The target is a tyrosine-specific protein phosphatase domain-containing protein from Thermodesulfobacteriota.

Target sequence: MTRPLKKVLVLPHREAITHLGSFGAQREKSCWIAVFKGKIPESAKGVRPRFFAFLEFDDVEKEETAYAFGLLLFDEEQARWAAQTLTEALEAGCEEFIFSCDAGRSRSAGLAEAFATFLKELEIPFEKKHSRPPSPNPLAKGRLYQALKGFAQKLL

Starting binder sequence: ERFAGFAFDRNSKRFKRKLRRFYRRNRRVFERFLRRFAGSEPGRRLRELLARFDRLAAALDRDDGDEVDADLFWDIADAVHQIARVIRRNDR

Folding the sequences together gives this model.
């Protein structure tokens, strides 16, 4: 193996914060992609990953559903923001990529699946762990993956 | 012209550069929003958040460490998030 094994973690926010605050956490080599609704919780401010992206969107699978119910969509702008954070973290040598949402099952799992697919295509070895049974949001996955493809040349 | 965020990085030099770029990239978005919502709650809220952002940017310029101070890092992250939230919720 010529590259260190990357770690992709999918957790509820509370567990992500606990993990980043734990003894032995390698925060200088960590990137945290968090889907928070509202204000950044004070407990999050007790940890300091090297890279961080703060996203806000609802667990919606279709644009028409978001429109019909006034829900927040994971749009292309947020996807580029997350993709930029992830690719910069990869270039900086981050080894741990933490994806969280409230439940740790759908929004974060969709984002993590996009990133895992991207790592597979780049032949970057990784392991992915879920603390909750995953039900990946397909809109989150699709949009983040498309944004990541736009950054692929920087990593090759 | 759409709102763009930035990737938060603890490295002070890179963070300062991105913060300046963030403001420049979004300047027209902010100006258009403030004109559209002049005299209304969303306009007042964005103005407050931009004032807070300016104070935090000034504090960052005075910070000469290799890594951004932890409290300052999170205060800036929160300010950017709240700006993004106000714009996203009102600029459909």
């Amino acid at each position: 193996m010529t590259r260190p094994l990357k770690k992709v973690l999918v957790l509820p926010h509370r567990e992500a914060i606990t993990h980043l605050g734990s003894f032995g956490a390698q925060r200088e080599k960590s990137c945290w992609i968090a889907v928070f609704k509202g204000k950044i919780p004070e407990s999050a401010k007790g940890v300091r990953p090297r890279f961080f992206a703060f996203l806000e969107f609802d667990d919606v699978e279709k644009e028409e559903t978001a429109y019909a119910f006034g829900l927040l969509l994971f749009d292309e702008e947020q996807a580029r923001w997350a993709a930029q954070t992830l690719t910069e973290a990869l270039e900086a040598g981050c080894e741990e990529f933490i994806f969280s949402c409230d439940a740790g099952r759908s929004r974060s799992a969709g984002l993590a699946e996009a990133f895992a697919t991207f790592l597979k295509e780049l032949e970057i070895p990784f392991e992915k762990k879920h603390s909750r049974p995953p039900s990946p949001n397909p809109l989150a996955k699709g949009r983040l993956y498309q944004a990541l493809k736009g950054f692929a040349q920087k990593l090759l | 012209e759409r709102f763009a965020g930035f990737a938060f990085d603890r490295n002070s030099k890179r963070f300062k550069r991105k913060l300046r770029r963030f403001y420049r990239r979004n300047r027209r978005v902010f100006e258009r929003f403030l004109r559209r919502f002049a005299g209304s709650e969303p306009g007042r809220r964005l103005r407050e958040l931009l004032a807070r952002f300016d104070r935090l940017a000034a504090a960052l310029d005075r910070d000469d460490g290799d890594e951004v101070d932890a409290d300052l890092f999170w205060d800036i992250a929160d300010a950017v998030h709240q700006i993004a939230r106000v714009i996203r919720r009102n600029d459909r």

All structures and binding outcomes here are computed predictions, with no experiment behind them.

## Step 1: Positions 9 and 81

Mutating binder aspartate 9 to glutamine and histidine 81 to leucine lowers predicted affinity relative to the starting design, which remains the template. Neutral Gln9 loses the salt bridge to target Arg50. Leu81 lies against target Lys39, Ile40 and Phe54, but cannot replace histidine's hydrogen bond to the Gly38 backbone. The binder also shifts, so the cause may extend beyond either lost bond.

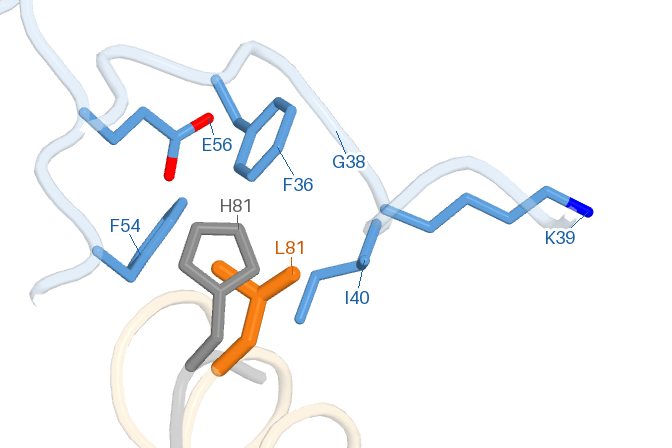
Binder histidine 81 to leucine near target Gly38, Ile40 and Phe54, with the old side chain gray, the new one orange and target residues blue. Throughout, dashed lines are the polar contacts of just the one model drawn; some don't hold up in repeat predictions, and the text doesn't count them.

## Step 2: Positions 3 and 8

With phenylalanine 3 to leucine and phenylalanine 8 to histidine, the binder is predicted to bind far worse and has no reliable placement. In the template, Phe3 only grazes the target, while Phe8 rests on target Phe52 and Trp81 and hydrogen-bonds backbone to backbone with Phe52. Polar histidine plausibly suits this aromatic patch poorly.

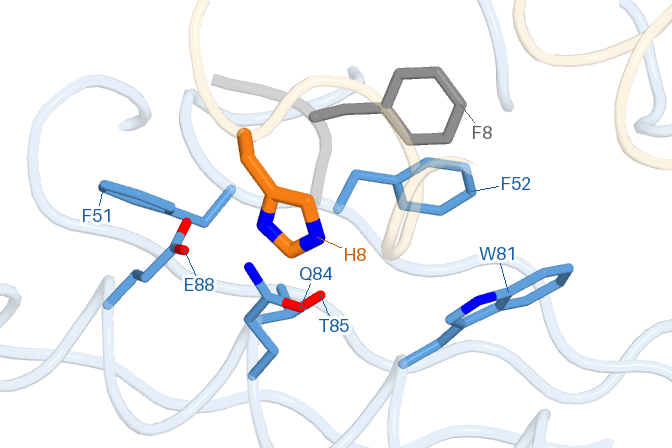
Phenylalanine 8 to histidine beside target Phe52 and Trp81.

## Step 3: Positions 2 and 77

Arginine 2 to lysine plus alanine 77 to arginine gives a much lower predicted affinity and an uncertain docking position. Lysine keeps the charge that pairs binder Arg2 with target Glu77. Binder Ala77 just reaches target Ile40, and a long, charged arginine may not fit that hydrophobic surface.

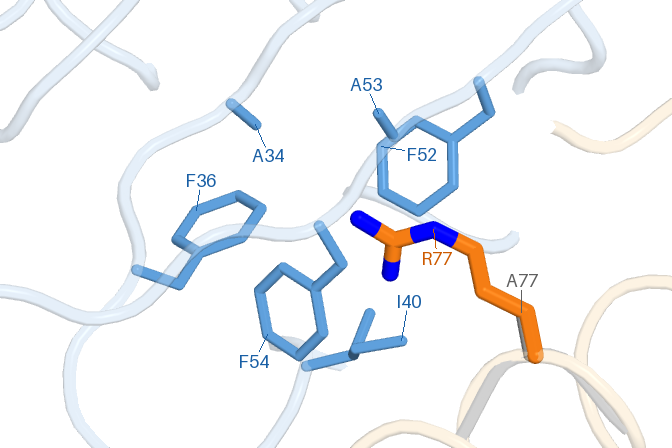
Alanine 77 to arginine, overlaid on the template's pose, near target Ile40, Phe52 and Phe54.

## Step 4: Positions 3 and 74

The variant with phenylalanine 3 to tyrosine and tryptophan 74 to glutamate is predicted to bind far worse, with no dependable pose. Binder Trp74 normally touches target Trp32, Ile40, Lys45, Pro49 and Phe52 and hydrogen-bonds to the Val47 backbone. Trading that large ring for a carboxylate is a likelier cause than adding a hydroxyl to the binder's peripheral Phe3.

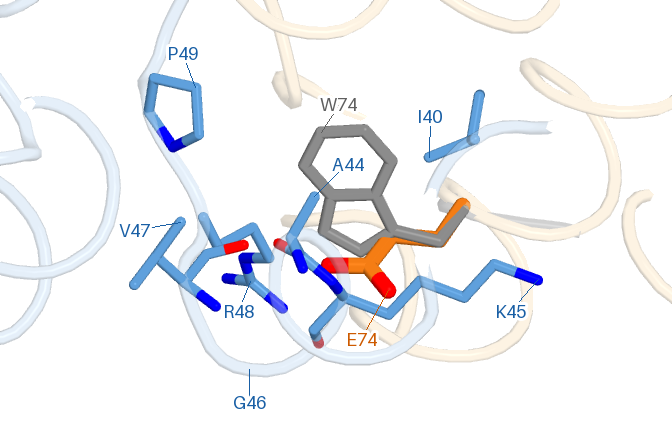
Tryptophan 74 to glutamate, overlaid on the template's pose, near target Ile40, Lys45, Val47 and Pro49.

## Step 5: Positions 8 and 70

Phenylalanine 8 to methionine and alanine 70 to asparagine raise predicted affinity, and this variant becomes the template. Met8 keeps the backbone bond and packing with target Phe52 but loses Trp81. Asn70 lies against target Arg48, as alanine did, and adds a hydrogen bond to the Lys45 backbone. Binder Phe73 also reaches target Phe52, and these new contacts may outweigh the lost one.

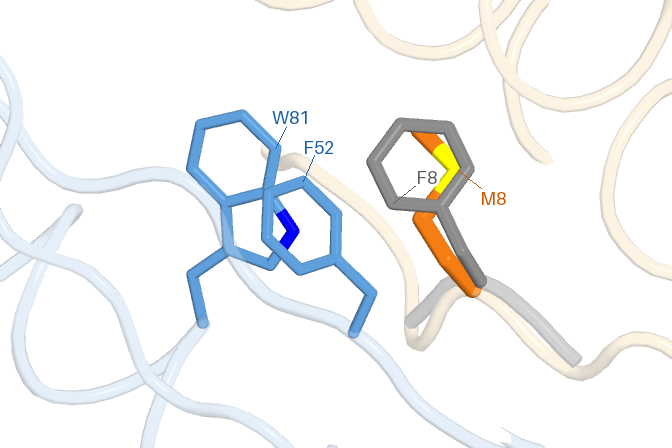
Phenylalanine 8 to methionine beside target Phe52 and Trp81.

## Step 6: Positions 70 and 78

Predicted affinity falls sharply with asparagine 70 to glutamate and aspartate 78 to leucine. Glu70 still touches target Arg48, but its carboxylate cannot donate a hydrogen bond, and the link to the Lys45 backbone disappears. Leu78 meets target Ile40, which aspartate only brushed, but removes a negative charge near target Lys39. Binder His81 also loses its bond to target Gly38.

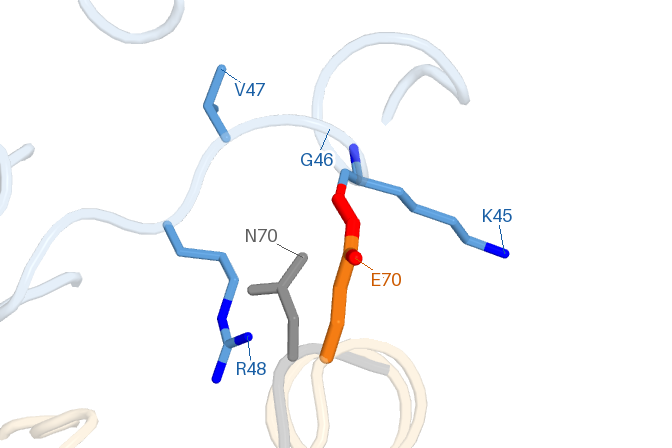
Asparagine 70 to glutamate beside target Lys45 and Arg48.

## Step 7: Positions 11 and 82

Asparagine 11 to tyrosine with glutamine 82 to leucine is predicted to bind much worse, and no convincing complex emerges. In the template, Asn11 barely reaches target Arg50, and Gln82 skims target Gly38 and Lys39. Such light contacts do not explain so large a drop.

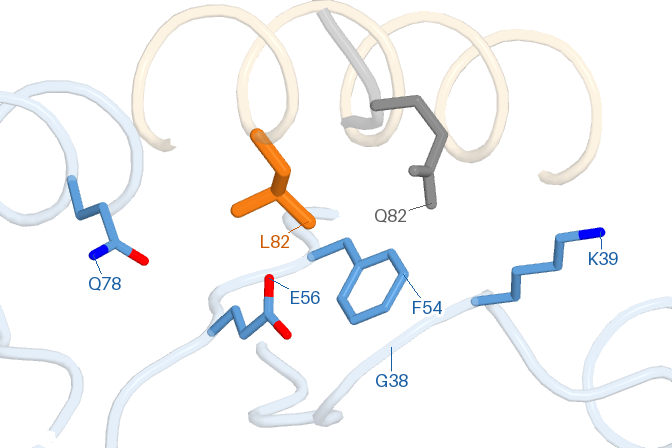
Glutamine 82 to leucine, overlaid on the template's pose, near target Gly38 and Lys39.

## Step 8: Positions 11 and 81

Mutating asparagine 11 to aspartate and histidine 81 to phenylalanine gives a higher predicted affinity, and both mutations enter the template. Asp11 remains at the fringe of target Arg50. Phe81 gives up histidine's hydrogen bond but spreads across target Phe36, Gly38, Lys39, Ile40, Phe54 and Glu56. Binder Gln82 now bonds to the target's Gly38 backbone, and binder Asp78 forms a salt bridge with target Lys45. The broad ring probably fills this site better than histidine or the leucine of step 1, though neither comparison isolates it.

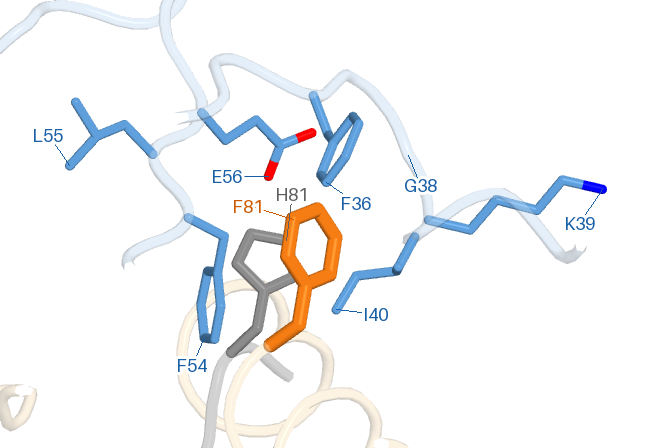
Histidine 81 to phenylalanine among target Phe36, Gly38, Lys39, Ile40, Phe54 and Glu56.

## Step 9: Positions 10 and 88

The binder is predicted to bind worse after arginine 10 to serine and arginine 88 to methionine. Ser10 removes a positive charge near target Arg27 and Arg48 and makes new hydrogen bonds, but loses arginine's packing along target Arg48, Pro49 and Arg50. Met88 keeps target Gln78 while losing Leu72 and the salt bridge to Glu56. The lost packing may matter more than the relieved repulsion.

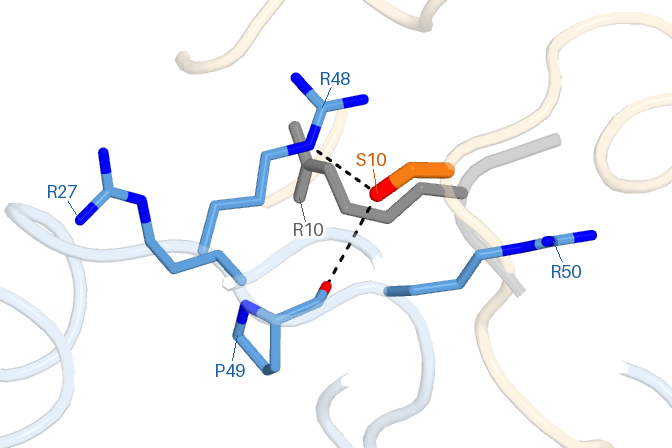
Arginine 10 to serine near target Arg27, Arg48, Pro49 and Arg50.

## Step 10: Positions 8 and 80

Methionine 8 to valine together with valine 80 to tryptophan lowers predicted affinity. Val8 still touches target Phe52, but the backbone hydrogen bond that ties the binder's loop to this strand is gone. Despite its bulk, Trp80 only grazes target Trp81 and loses valine's contact with Phe54. Either loss could contribute.

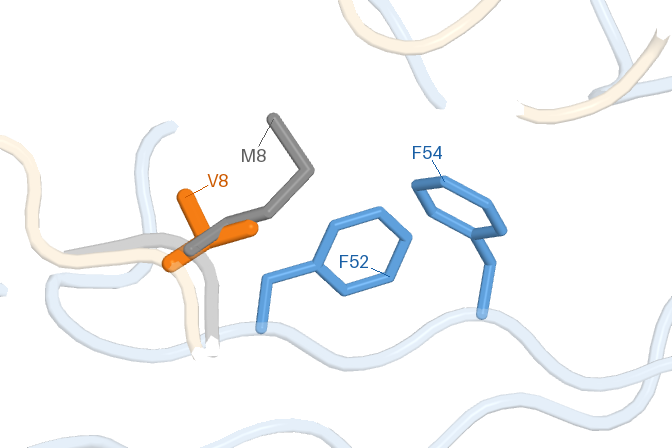
Methionine 8 to valine beside target Phe52 and Phe54.

## Step 11: Positions 6 and 8

With phenylalanine 6 to leucine and methionine 8 to phenylalanine, the design is predicted to bind far better and becomes the template. Leu6 hardly touches the target and loses the backbone bond to its Trp81, against which binder Phe3 now settles. The restored Phe8 keeps the backbone pairing and contacts both target Phe52 and Phe54. Binder Arg88 trades its salt bridge with target Glu56 for bonds to the Glu56 and Leu73 backbones. Improved aromatic packing is a plausible explanation.

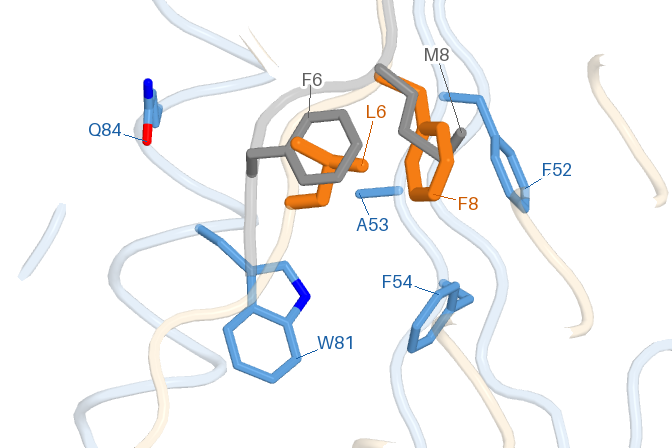
Phenylalanine 6 to leucine and methionine 8 to phenylalanine near target Phe52, Phe54 and Trp81.

## Step 12: Positions 8 and 10

Phenylalanine 8 to methionine and arginine 10 to threonine bring a much lower predicted affinity. Met8 retains the same target partners, Phe52 and Phe54, though without a flat ring to lay against them. Thr10 keeps the backbone bond to target Arg50 but no longer covers Pro49, and binder Trp74 loses target Trp32. These modest changes only partly explain the drop.

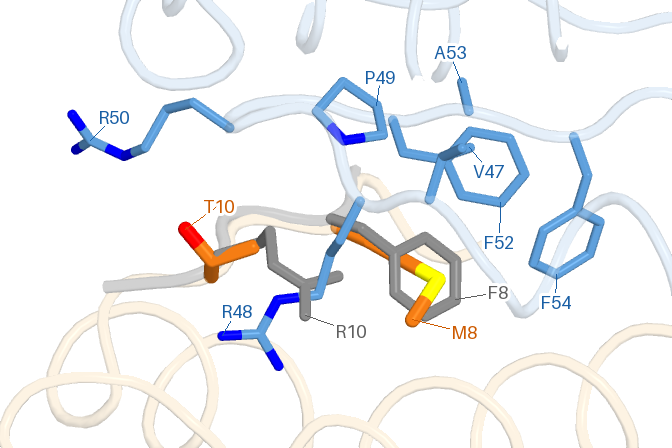
Phenylalanine 8 to methionine and arginine 10 to threonine near target Arg48, Pro49, Arg50, Phe52 and Phe54.

## Step 13: Positions 7 and 10

Alanine 7 to threonine paired with arginine 10 to threonine is predicted to bind worse. Thr7 touches target Gln84 and Thr85 just as alanine does. Thr10 again loses target Pro49, and binder Arg88 exchanges its links to the target's Asp75 and backbone for a Glu56 salt bridge. The decline is smaller than in step 12, which hints that phenylalanine outperforms methionine at binder position 8.

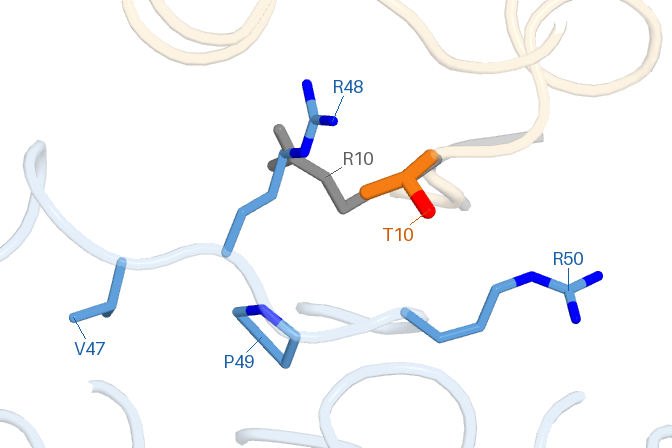
Arginine 10 to threonine beside target Arg48, Pro49 and Arg50.

## Step 14: Positions 7 and 73

Predicted affinity is lower with alanine 7 to threonine and phenylalanine 73 to leucine. Thr7 again gains no partners. Leu73 still touches target Phe52, but the surrounding contacts rearrange: binder Trp74 moves from target Phe52 to Phe54, Phe8 loses target Phe54, and Asp78 loses target Lys45. The ring of binder Phe73 may help position its neighbors.

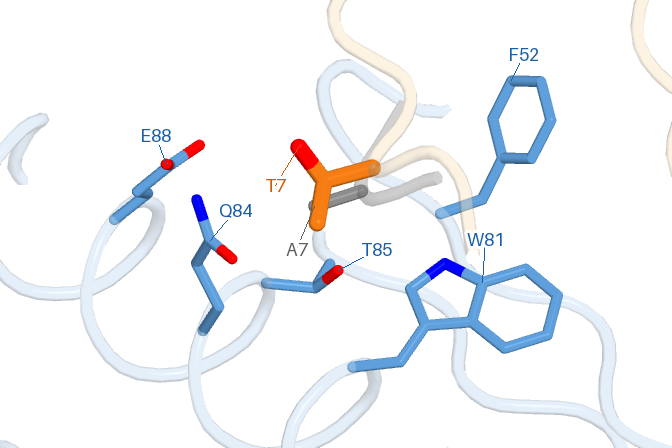
Alanine 7 to threonine beside target Gln84 and Thr85.

## Step 15: Positions 70 and 85

The combination of asparagine 70 to phenylalanine and arginine 85 to leucine is predicted to bind worse. Phe70 lies along the target loop from Lys45 to Arg48 but cannot hydrogen-bond to its backbone. Leu85 keeps target Gly38 and loses the salt bridge and packing with Glu56. The added hydrophobic contact apparently does not repay the two polar links.

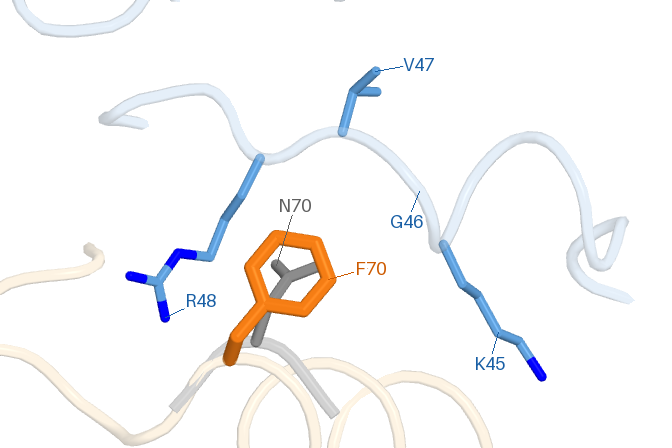
Asparagine 70 to phenylalanine along target Lys45, Gly46, Val47 and Arg48.

## Step 16: Positions 73 and 84

Mutating phenylalanine 73 to methionine and alanine 84 to leucine reduces predicted affinity greatly. Met73 stays on target Phe52, and Leu84 reaches target Trp81, whereas alanine only skimmed Phe54. However, binder Phe8 and Val80 both lose target Phe54, and the salt bridge to target Lys45 breaks. The resemblance to step 14 suggests a role for the ring at position 73, with Leu84 possibly adding crowding.

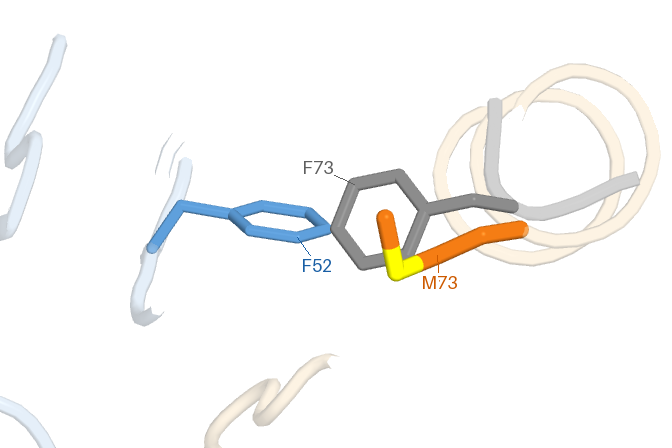
Phenylalanine 73 to methionine beside target Phe52.

## Step 17: Positions 6 and 85

After leucine 6 to aspartate and arginine 85 to asparagine, the binder is predicted to bind far worse. Asp6 gains hydrogen bonds to target Trp81 and Gln84 but places a negative charge near Glu88. Asn85 replaces the salt bridge to target Glu56 with a hydrogen bond and loses Gly38. Binder Arg89 picks up target Glu56, while Asp78 loses target Lys45. Poorer charge matching may outweigh the new bonds.

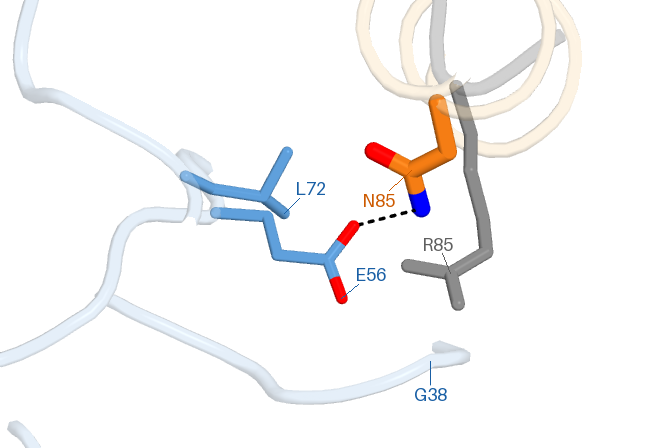
Arginine 85 to asparagine near target Gly38 and Glu56.

## Step 18: Positions 5 and 7

Glycine 5 to phenylalanine plus alanine 7 to lysine leaves predicted affinity far lower. Phe5 covers target Glu77, Gln78 and Trp81, where glycine made almost no contact. Lys7 gains a salt bridge to target Glu88 but loses Thr85. Meanwhile, binder Phe8 loses its backbone bond to target Phe52, and Asp9 its salt bridge to target Arg50. The larger side chains seem to pull the binder's loop off the target strand.

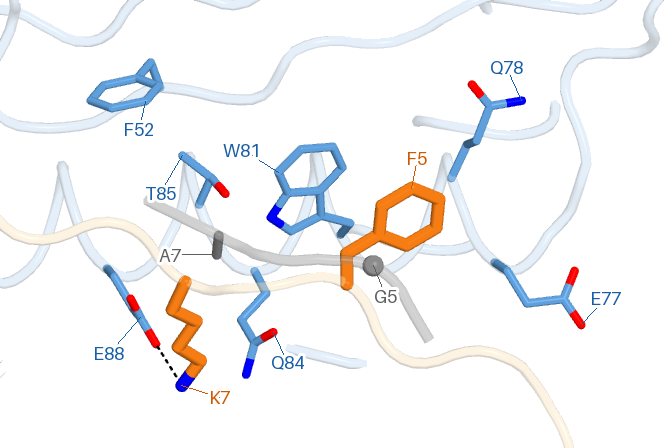
Glycine 5 to phenylalanine and alanine 7 to lysine near target Glu77, Gln78, Trp81, Gln84 and Glu88.

## The resulting design

The best design is the template from step 11, which is predicted to bind far better than the start. It carries phenylalanine 6 to leucine, asparagine 11 to aspartate, alanine 70 to asparagine and histidine 81 to phenylalanine.

Final binder sequence: ERFAGLAFDRDSKRFKRKLRRFYRRNRRVFERFLRRFAGSEPGRRLRELLARFDRLAAALDRDDGDEVDNDLFWDIADAVFQIARVIRRNDR

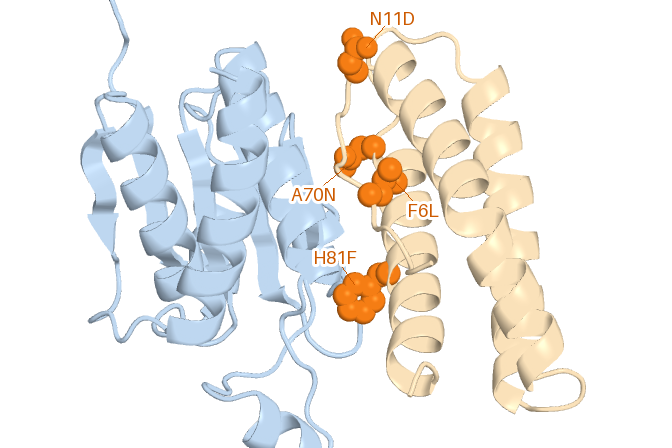
The whole final complex, with the target pale blue, the binder pale orange and side chains that differ from the start as orange spheres.

## What the predictions favor

Because the mutations come in pairs, preferences at single positions are inferences. The predictions favor aromatic side chains over the target's hydrophobic patch around Ile40, Phe52 and Phe54: phenylalanine at binder positions 8, 73 and 81, and tryptophan at 74. They also favor keeping the binder's N-terminal loop against the target strand, with backbone bonds from Phe8 to target Phe52 and from Arg10 to target Arg50. Small residues at binder positions 5 and 7 appear to help, as does arginine's length at 10, despite the positive target residues nearby.

Around this core, the favored binder has a hydrogen-bond donor at 70 for the target's Lys45 backbone, aspartates at 9 and 78 for target Arg50 and Lys45, and arginines at 85 and 88 for target Glu56 and Asp75.

The predictions argue against charges at binder positions 74 and 77, extra bulk at 80 and 84, and new side-chain contacts that come at the cost of the loop's backbone pairing.